# A nanobody against a ThuA-like domain-containing protein

The target was a ThuA-like domain-containing protein from Actinomycetes.

Target sequence: MPPRVLVFTRTTGYRHDSIPDAVAALDGGELPRVTVSEDPADVAACGRYDVVAFVSTTGDVLDARGRDALRSFVEGGGGFTGVHSAAATESSWDWYADLLGARFAGHPEGVQKATVRVDDGHPSTAHLPSSWVFADEWYAFSDVRPGSTLLLDVDESTYRPAGYAMPDPHPQAWCRSVGAGRSWYTALGHSAAAWSDGRFRTHVANGIRWAAGALT

Starting nanobody, numbered sequentially along the chain: EVQLVESGGGLVQPGGSLRLSCAASGFTFKNYAMSWVRQAPGKGLEWIGRIFALGFVRYNPSLKSLVTISRDNSKNTLYLQMNSLRAEDTATYYCAKYGGSNSYSDGLDGYDYWGQGTTVTVSS

Predicted starting complex, target first:
Amino acid sequence: MPPRVLVFTRTTGYRHDSIPDAVAALDGGELPRVTVSEDPADVAACGRYDVVAFVSTTGDVLDARGRDALRSFVEGGGGFTGVHSAAATESSWDWYADLLGARFAGHPEGVQKATVRVDDGHPSTAHLPSSWVFADEWYAFSDVRPGSTLLLDVDESTYRPAGYAMPDPHPQAWCRSVGAGRSWYTALGHSAAAWSDGRFRTHVANGIRWAAGALT
Amino acid sequence: EVQLVESGGGLVQPGGSLRLSCAASGFTFKNYAMSWVRQAPGKGLEWIGRIFALGFVRYNPSLKSLVTISRDNSKNTLYLQMNSLRAEDTATYYCAKYGGSNSYSDGLDGYDYWGQGTTVTVSS
């Protein structure tokens, strides 16, 4: 059975113009059982799904019921995925930092071409070249939580990190266990151009499948 | 003087679990990536995985479902959790310290210090 996916795109901060492109890429293609929502009540009812995907969310997007439901769902074995600005979501909720695996710390201005180094030992990366040239807004992170498996990192010599450099490796994607559940995150996905890239689309689709328990 | 001392090895039945420890001293542990490496009897060295200073991990793809690497920087200790052990997991297990921050490889290169090893025997 294909996984039941809630794609949640609510924003209370910056609204990415690419959200419609992300929805079009995910809904109906490699993921045949997608529900798209911006209503926090649908997160409060997340037990109906195998995985909840925060796609380009920003800011405080849940109420107390939604927070409790999401935590119970993931810790009880449900899947979570975050894409791009999902890292800049629910920043006042410390458990969300444990869920995602780090806190958002900013990015240099604009979209920059850079080389991404790829760990090919995961379903979400097995199709990617080991050195992958991609254009995106390159996020930096703080308060990195232990136990995440690194999937992608960006080579800082190939772009201008400005004040947002990190100790090597500078992560851009990872996965982790949270209670009995799986959590998968990618920082990529800022622009419509990113969502037009077939390798990126498969990266996200297989990350969602992995988080749902459908891939090993 | 840099020292790495593995412990926790022993005899375990197939299907069992074991947690190995590596006690580190003589350097600022939290600033260095570390690896686990094993050597089965009569075989070469096999890289298990690496944990970075920030706590991200990277595994040998053939072993990723069997092991979990962790570190406790407050105790200067590296851990290897192994579950569902099989006879082919019988080996001497070593921890190793990377010499620098910029030269990581998935394998056996880049280490400046190794522990003495601890032996795990998986026997029915």

All structures and changes in binding described here came from a computational model judging predicted interfaces, and none was measured.

## The CDR2 strand

The first mutant swapped F to Y at position 56, in the binder's CDR2. By the model's reckoning, it was a weaker binder than the starting design, which remained the incumbent, or best design so far. F56 had nestled among the target's V144, S148, L150, P171 and W174, whereas the mutant could not be placed reliably. Tyrosine adds only a hydroxyl, which this largely nonpolar pocket probably accommodated poorly.

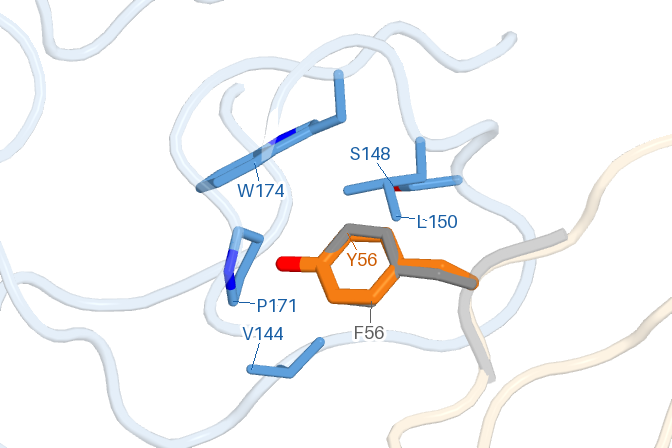
F to Y at position 56, with the old side chain in gray, the new one in orange and target residues V144, S148, L150, P171 and W174 in blue. Here and below, any dashes link polar atoms that lie close in one sampled model; the text goes by what most predictions agree on, which may be fewer bonds.

Swapping V to L at position 57 yielded a binder predicted to grip the target more firmly, and it became the incumbent. Both residues made backbone-to-backbone hydrogen bonds with the target's S148 and L150, but valine lay against target T149 and leucine against G147. The longer nonpolar side chain may have fitted better against the loop leading into that target strand.

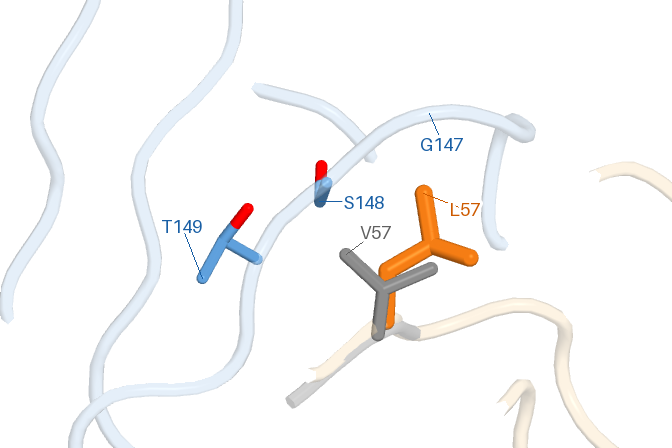
V to L at position 57, beside target G147, S148 and T149.

The next mutant combined F to I at position 56 with R to S at position 58. It lost a great deal of predicted affinity. In the incumbent, F56 filled the pocket and R58 formed a salt bridge with the target's D119; the mutant had no dependable binding geometry. Losing either the ring or the positive charge could have been responsible.

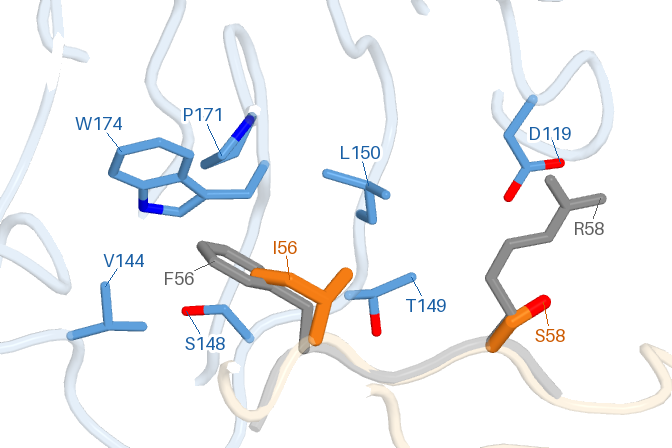
F to I at position 56 and R to S at position 58, laid onto the earlier pose near target D119, V144, L150 and W174.

## CDR3 and the aromatic residues of CDR2

With D to E at position 109, in CDR3, the model reckoned the mutant about as good a binder as the incumbent, and the swap was not kept. Neither residue held a steady contact with the target, so lengthening the side chain at the same charge apparently changed little.

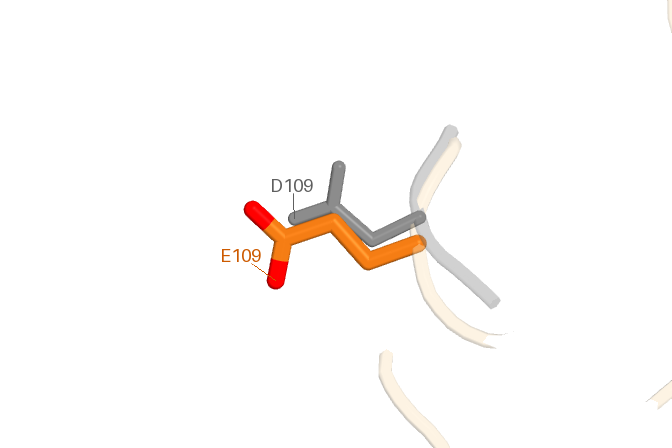
D to E at position 109, with no target residue near enough to draw.

Swapping F to H at position 52 and F to M at position 56 gave a far weaker computed grip. F52 had rested on the target's L150 and P169, sharing L150 with F56, and the mutant found no convincing placement. Histidine is more polar than phenylalanine, and methionine is flexible and lacks a flat face, so either might have loosened this hydrophobic cluster.

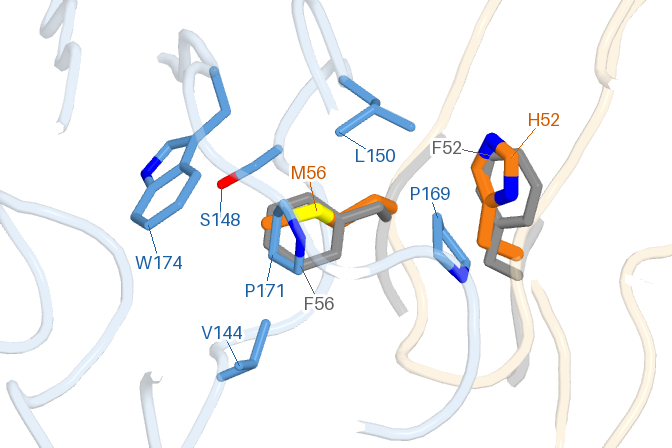
F to H at position 52 and F to M at position 56, among target V144, L150, P169, P171 and W174.

A mutant carrying F to T at position 56 and R to N at position 58 lost much of its modelled affinity. Its position on the target was uncertain. Threonine was probably too small and polar to replace the ring, and neutral asparagine could not reproduce the salt bridge to target D119, though the two costs could not be separated.

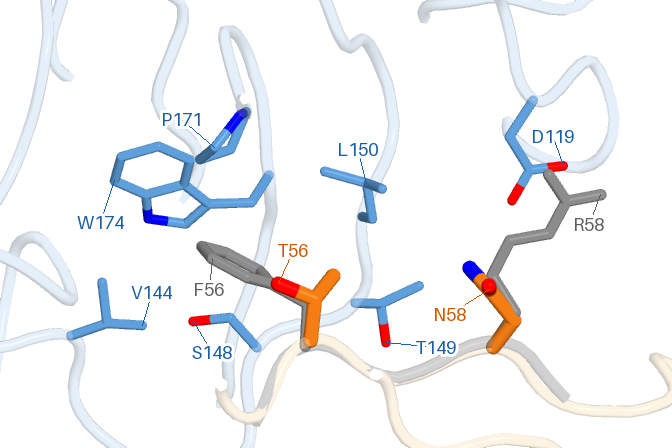
F to T at position 56 and R to N at position 58, laid onto the earlier pose near target D119, S148, L150 and W174.

The swaps A to S at position 53, in CDR2, and G to P at position 107, in CDR3, came together. The model judged this mutant a stronger binder, and both were carried forward. A53 had made no steady contact, while S53 grazed the target's P167 and D168. Position 107 had no lasting contact before or after, but the binder's Y104 now leaned on target R117. Proline restricts the backbone far more than glycine and may have steadied CDR3, although neither swap was tested alone.

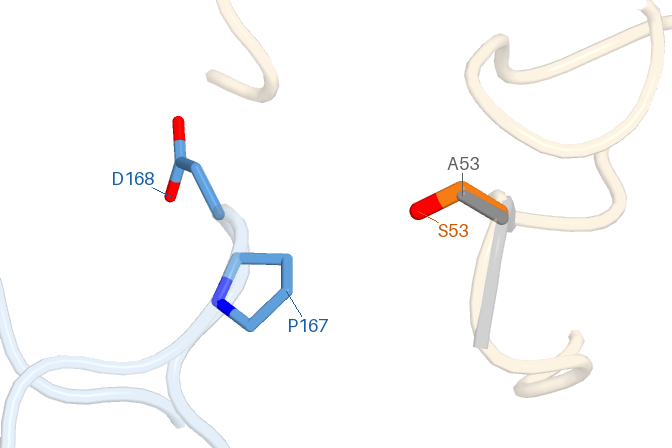
A to S at position 53, beside target P167 and D168.

## The pocket and the adjoining target strand

Swapping F to N at position 56 yielded a binder expected to hold the target far less firmly than the new incumbent. The ring's contacts gave way to a complex that could not be modelled with confidence. Here position 56 alone accounted for a large loss, presumably because a small amide is costly to strip of water and covers little nonpolar surface.

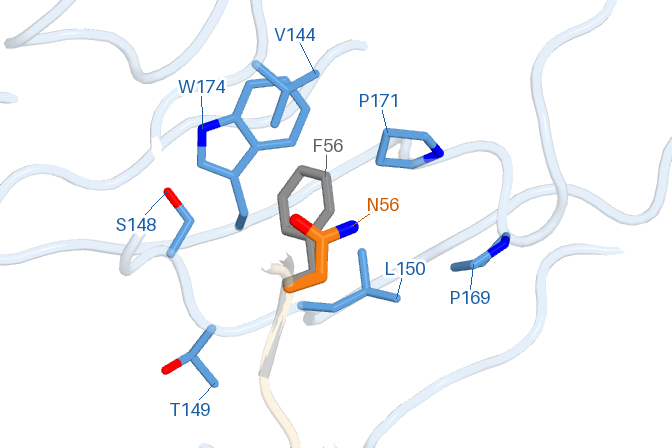
F to N at position 56, laid onto the earlier pose among target V144, S148, L150, P171 and W174.

The mutant with L to Q at position 57 lost predicted affinity. Glutamine kept the backbone hydrogen bonds to target S148 and L150 and still lay against G147, but the binder's Y104 no longer rested on target R117. Reaching G147 was evidently not enough. Leucine's nonpolar character may have mattered, as may the CDR3 contact, though the local contacts did not explain its disappearance.

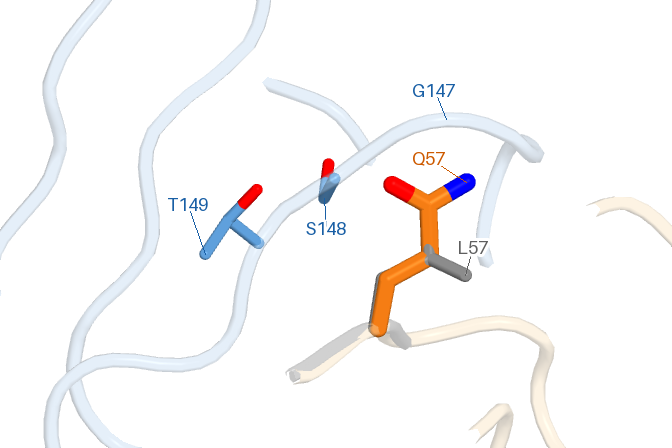
L to Q at position 57, beside target G147, S148 and T149.

Pairing F to W at position 56 with L to F at position 57 made, in the model's estimate, a much weaker binder. No trustworthy arrangement replaced the incumbent's pocket contacts and backbone pairing. Both new side chains were hydrophobic but bulkier, which suggested crowding at one position or both.

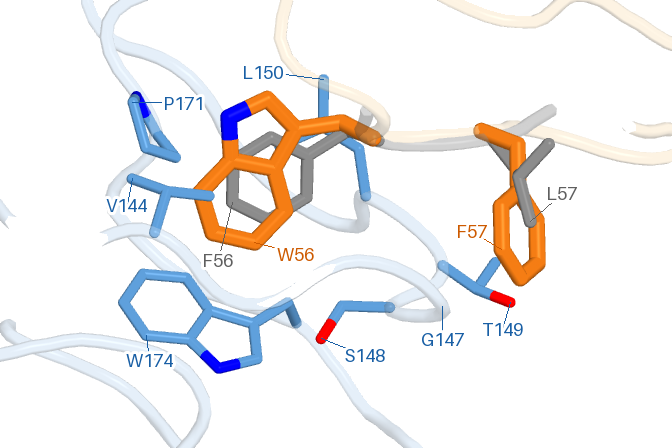
F to W at position 56 and L to F at position 57, among target V144, G147, L150, P171 and W174.

## Where CDR3 and CDR2 met the target

Swapping N to L at position 102, in CDR3, left the predicted grip about as firm as before, and the incumbent stood. Asparagine had pressed against the target's D168, whereas leucine only brushed D168 and P169. This contact with a target loop seemed to depend little on the amide.

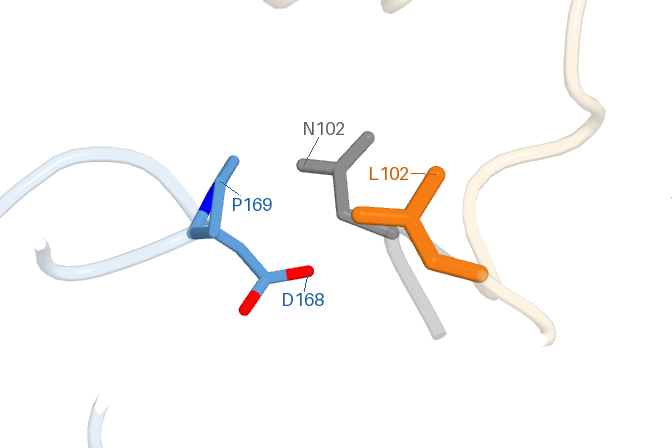
N to L at position 102, beside target D168 and P169.

A mutant with F to I at position 56 and Y to N at position 104 suffered a large fall in computed affinity. In the incumbent, Y104 lay against target R117 and hydrogen-bonded to D153; the mutant could not be confidently positioned. Asparagine may have been too short to do the same, but isoleucine at 56 had already appeared in another large loss, so the worth of Y104 remained unresolved.

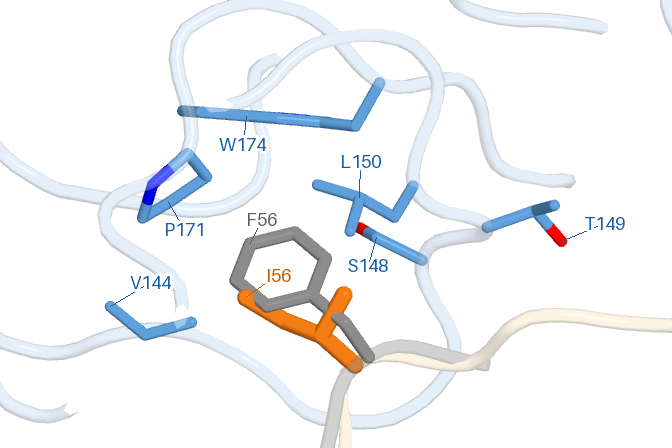
F to I at position 56, among target V144, S148, L150, P171 and W174.

The swap of F to Y at position 56 was then repeated on the current incumbent. The model again rated it a weaker binder. This time tyrosine was seated against the same target residues as phenylalanine: V144, S148, L150, P171 and W174. The ring could therefore occupy the pocket, and the penalty plausibly came from burying its hydroxyl without a good partner.

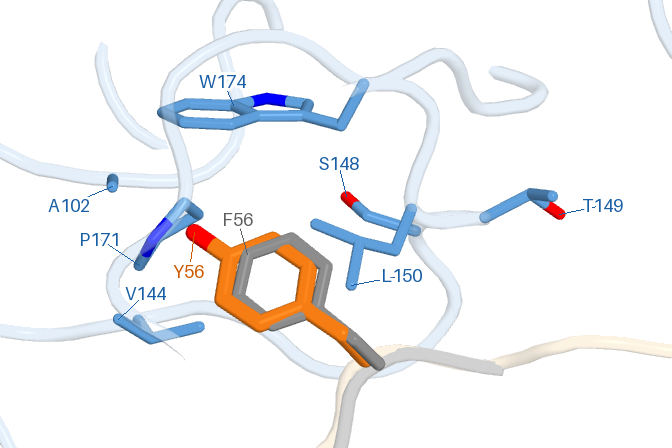
F to Y at position 56, among target A102, V144, S148, L150, P171 and W174.

## The CDR2 backbone

Swapping F to L at position 56 and L to P at position 57 yielded a binder predicted to grip far less firmly. Its pose was unresolved. Proline lacks the amide hydrogen that residue 57 could donate in pairing with the backbone of target S148 and L150, and leucine offers the pocket less surface than phenylalanine. Either change could have unseated CDR2.

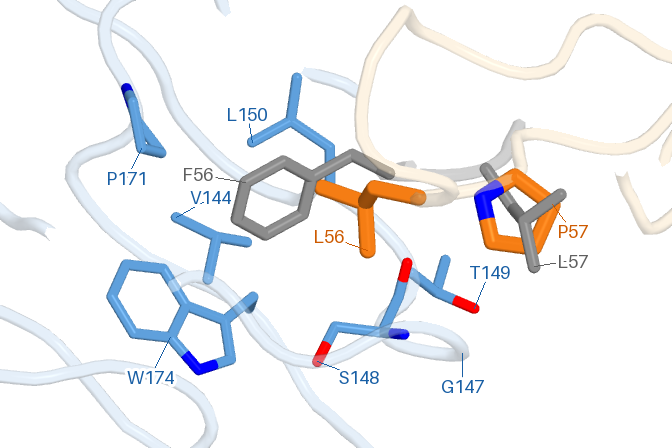
F to L at position 56 and L to P at position 57, laid onto the earlier pose near target G147, S148, L150 and W174.

The mutant combining G to S at position 55 with L to G at position 57 lost predicted affinity heavily. G55 had skimmed the target's G147 and S148, and L57 had covered G147, but the mutant settled into no reliable orientation. Serine may have resisted a backbone turn that glycine allowed, while glycine at 57 removed a side chain and could have slackened the paired strand.

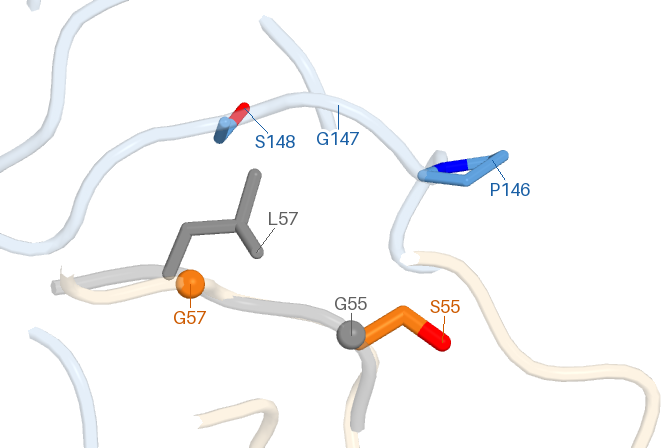
G to S at position 55 and L to G at position 57, near target P146, G147 and S148.

## The base of CDR3 and the neighbouring loops

With Y to N at position 98, at the base of CDR3, the mutant was by the model's reckoning a stronger binder, and it became the incumbent. Neither residue touched the target consistently, so the contacts did not explain the gain. An indirect effect on how CDR3 sat was one possibility.

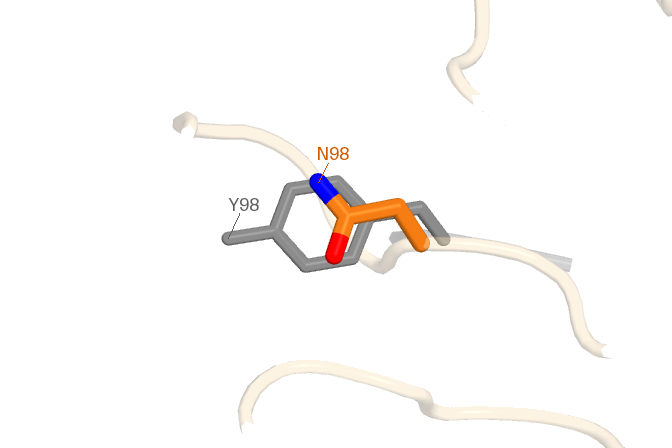
Y to N at position 98, with no target residue near enough to draw.

Swapping F to Q at position 52 and G to N at position 55 produced a much looser modelled grip. The complex became too uncertain to assign contacts. Glutamine put a polar group where the ring had met target L150 and P169, and asparagine added bulk near target G147 and S148. As with the earlier histidine, a second swap obscured the share owed to position 52.

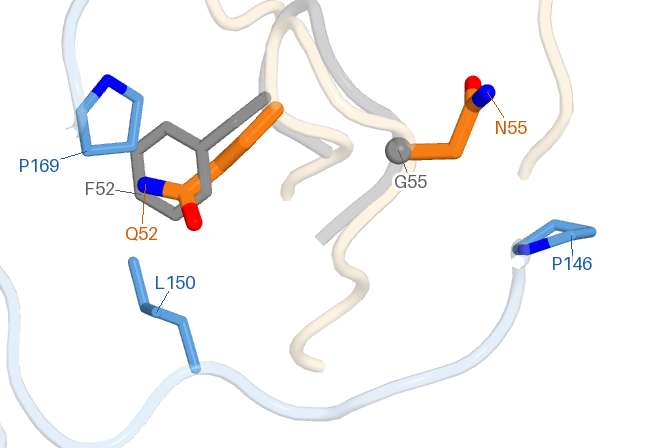
F to Q at position 52 and G to N at position 55, near target P146, L150 and P169.

A mutant with M to T at position 34, in CDR1, and G to S at position 99, in CDR3, gained predicted affinity, and both swaps were kept. Neither position made a steady target contact before or after. The pair may have adjusted the support beneath the loops, but the contacts offered no explanation and neither swap could be credited alone.

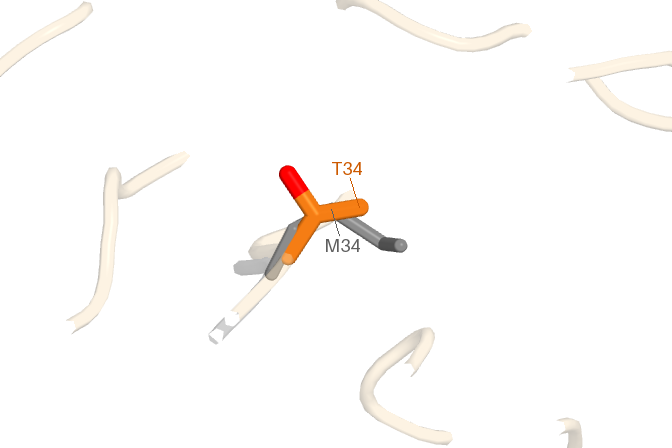
M to T at position 34, with no target residue near enough to draw.

## The whole interface

That last incumbent was the best design overall, predicted to bind far more strongly than the start. It carried M to T at position 34, A to S at 53, V to L at 57, Y to N at 98, G to S at 99 and G to P at 107.

Final sequence: EVQLVESGGGLVQPGGSLRLSCAASGFTFKNYATSWVRQAPGKGLEWIGRIFSLGFLRYNPSLKSLVTISRDNSKNTLYLQMNSLRAEDTATYYCAKNSGSNSYSDPLDGYDYWGQGTTVTVSS

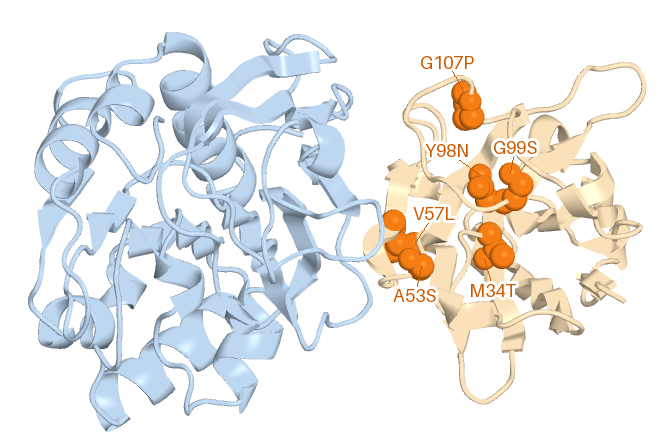
The whole final complex, with the target in pale blue, the binder in pale orange and the side chains that differ from the start as orange spheres.

The predictions favored a binder anchored by CDR2. Position 56 called for phenylalanine in the pocket formed by target V144, S148, L150, P171 and W174. Position 57 did best with leucine, lying against target G147 while its backbone paired with S148 and L150. Around these, the favored design retained nonpolar F52 on target L150 and P169, L54 on target P167, positively charged R58 against target D119, and framework K64 hydrogen-bonded to the backbone of target G121. From CDR3, N102 met target D168 and P169, at a position that also tolerated leucine, and Y104 engaged target R117 and D153.

The predictions disfavored every replacement tried for F56, even tyrosine, as well as polar glutamine at 57. Proline, glycine or phenylalanine at 57 and replacements of F52, G55, R58 or Y104 also looked risky, though these were seen only in double mutants. Apart from leucine at 57, the computed gains came from positions with little or no target contact, so the model favored preserving the CDR2 anchor and varying the residues around it.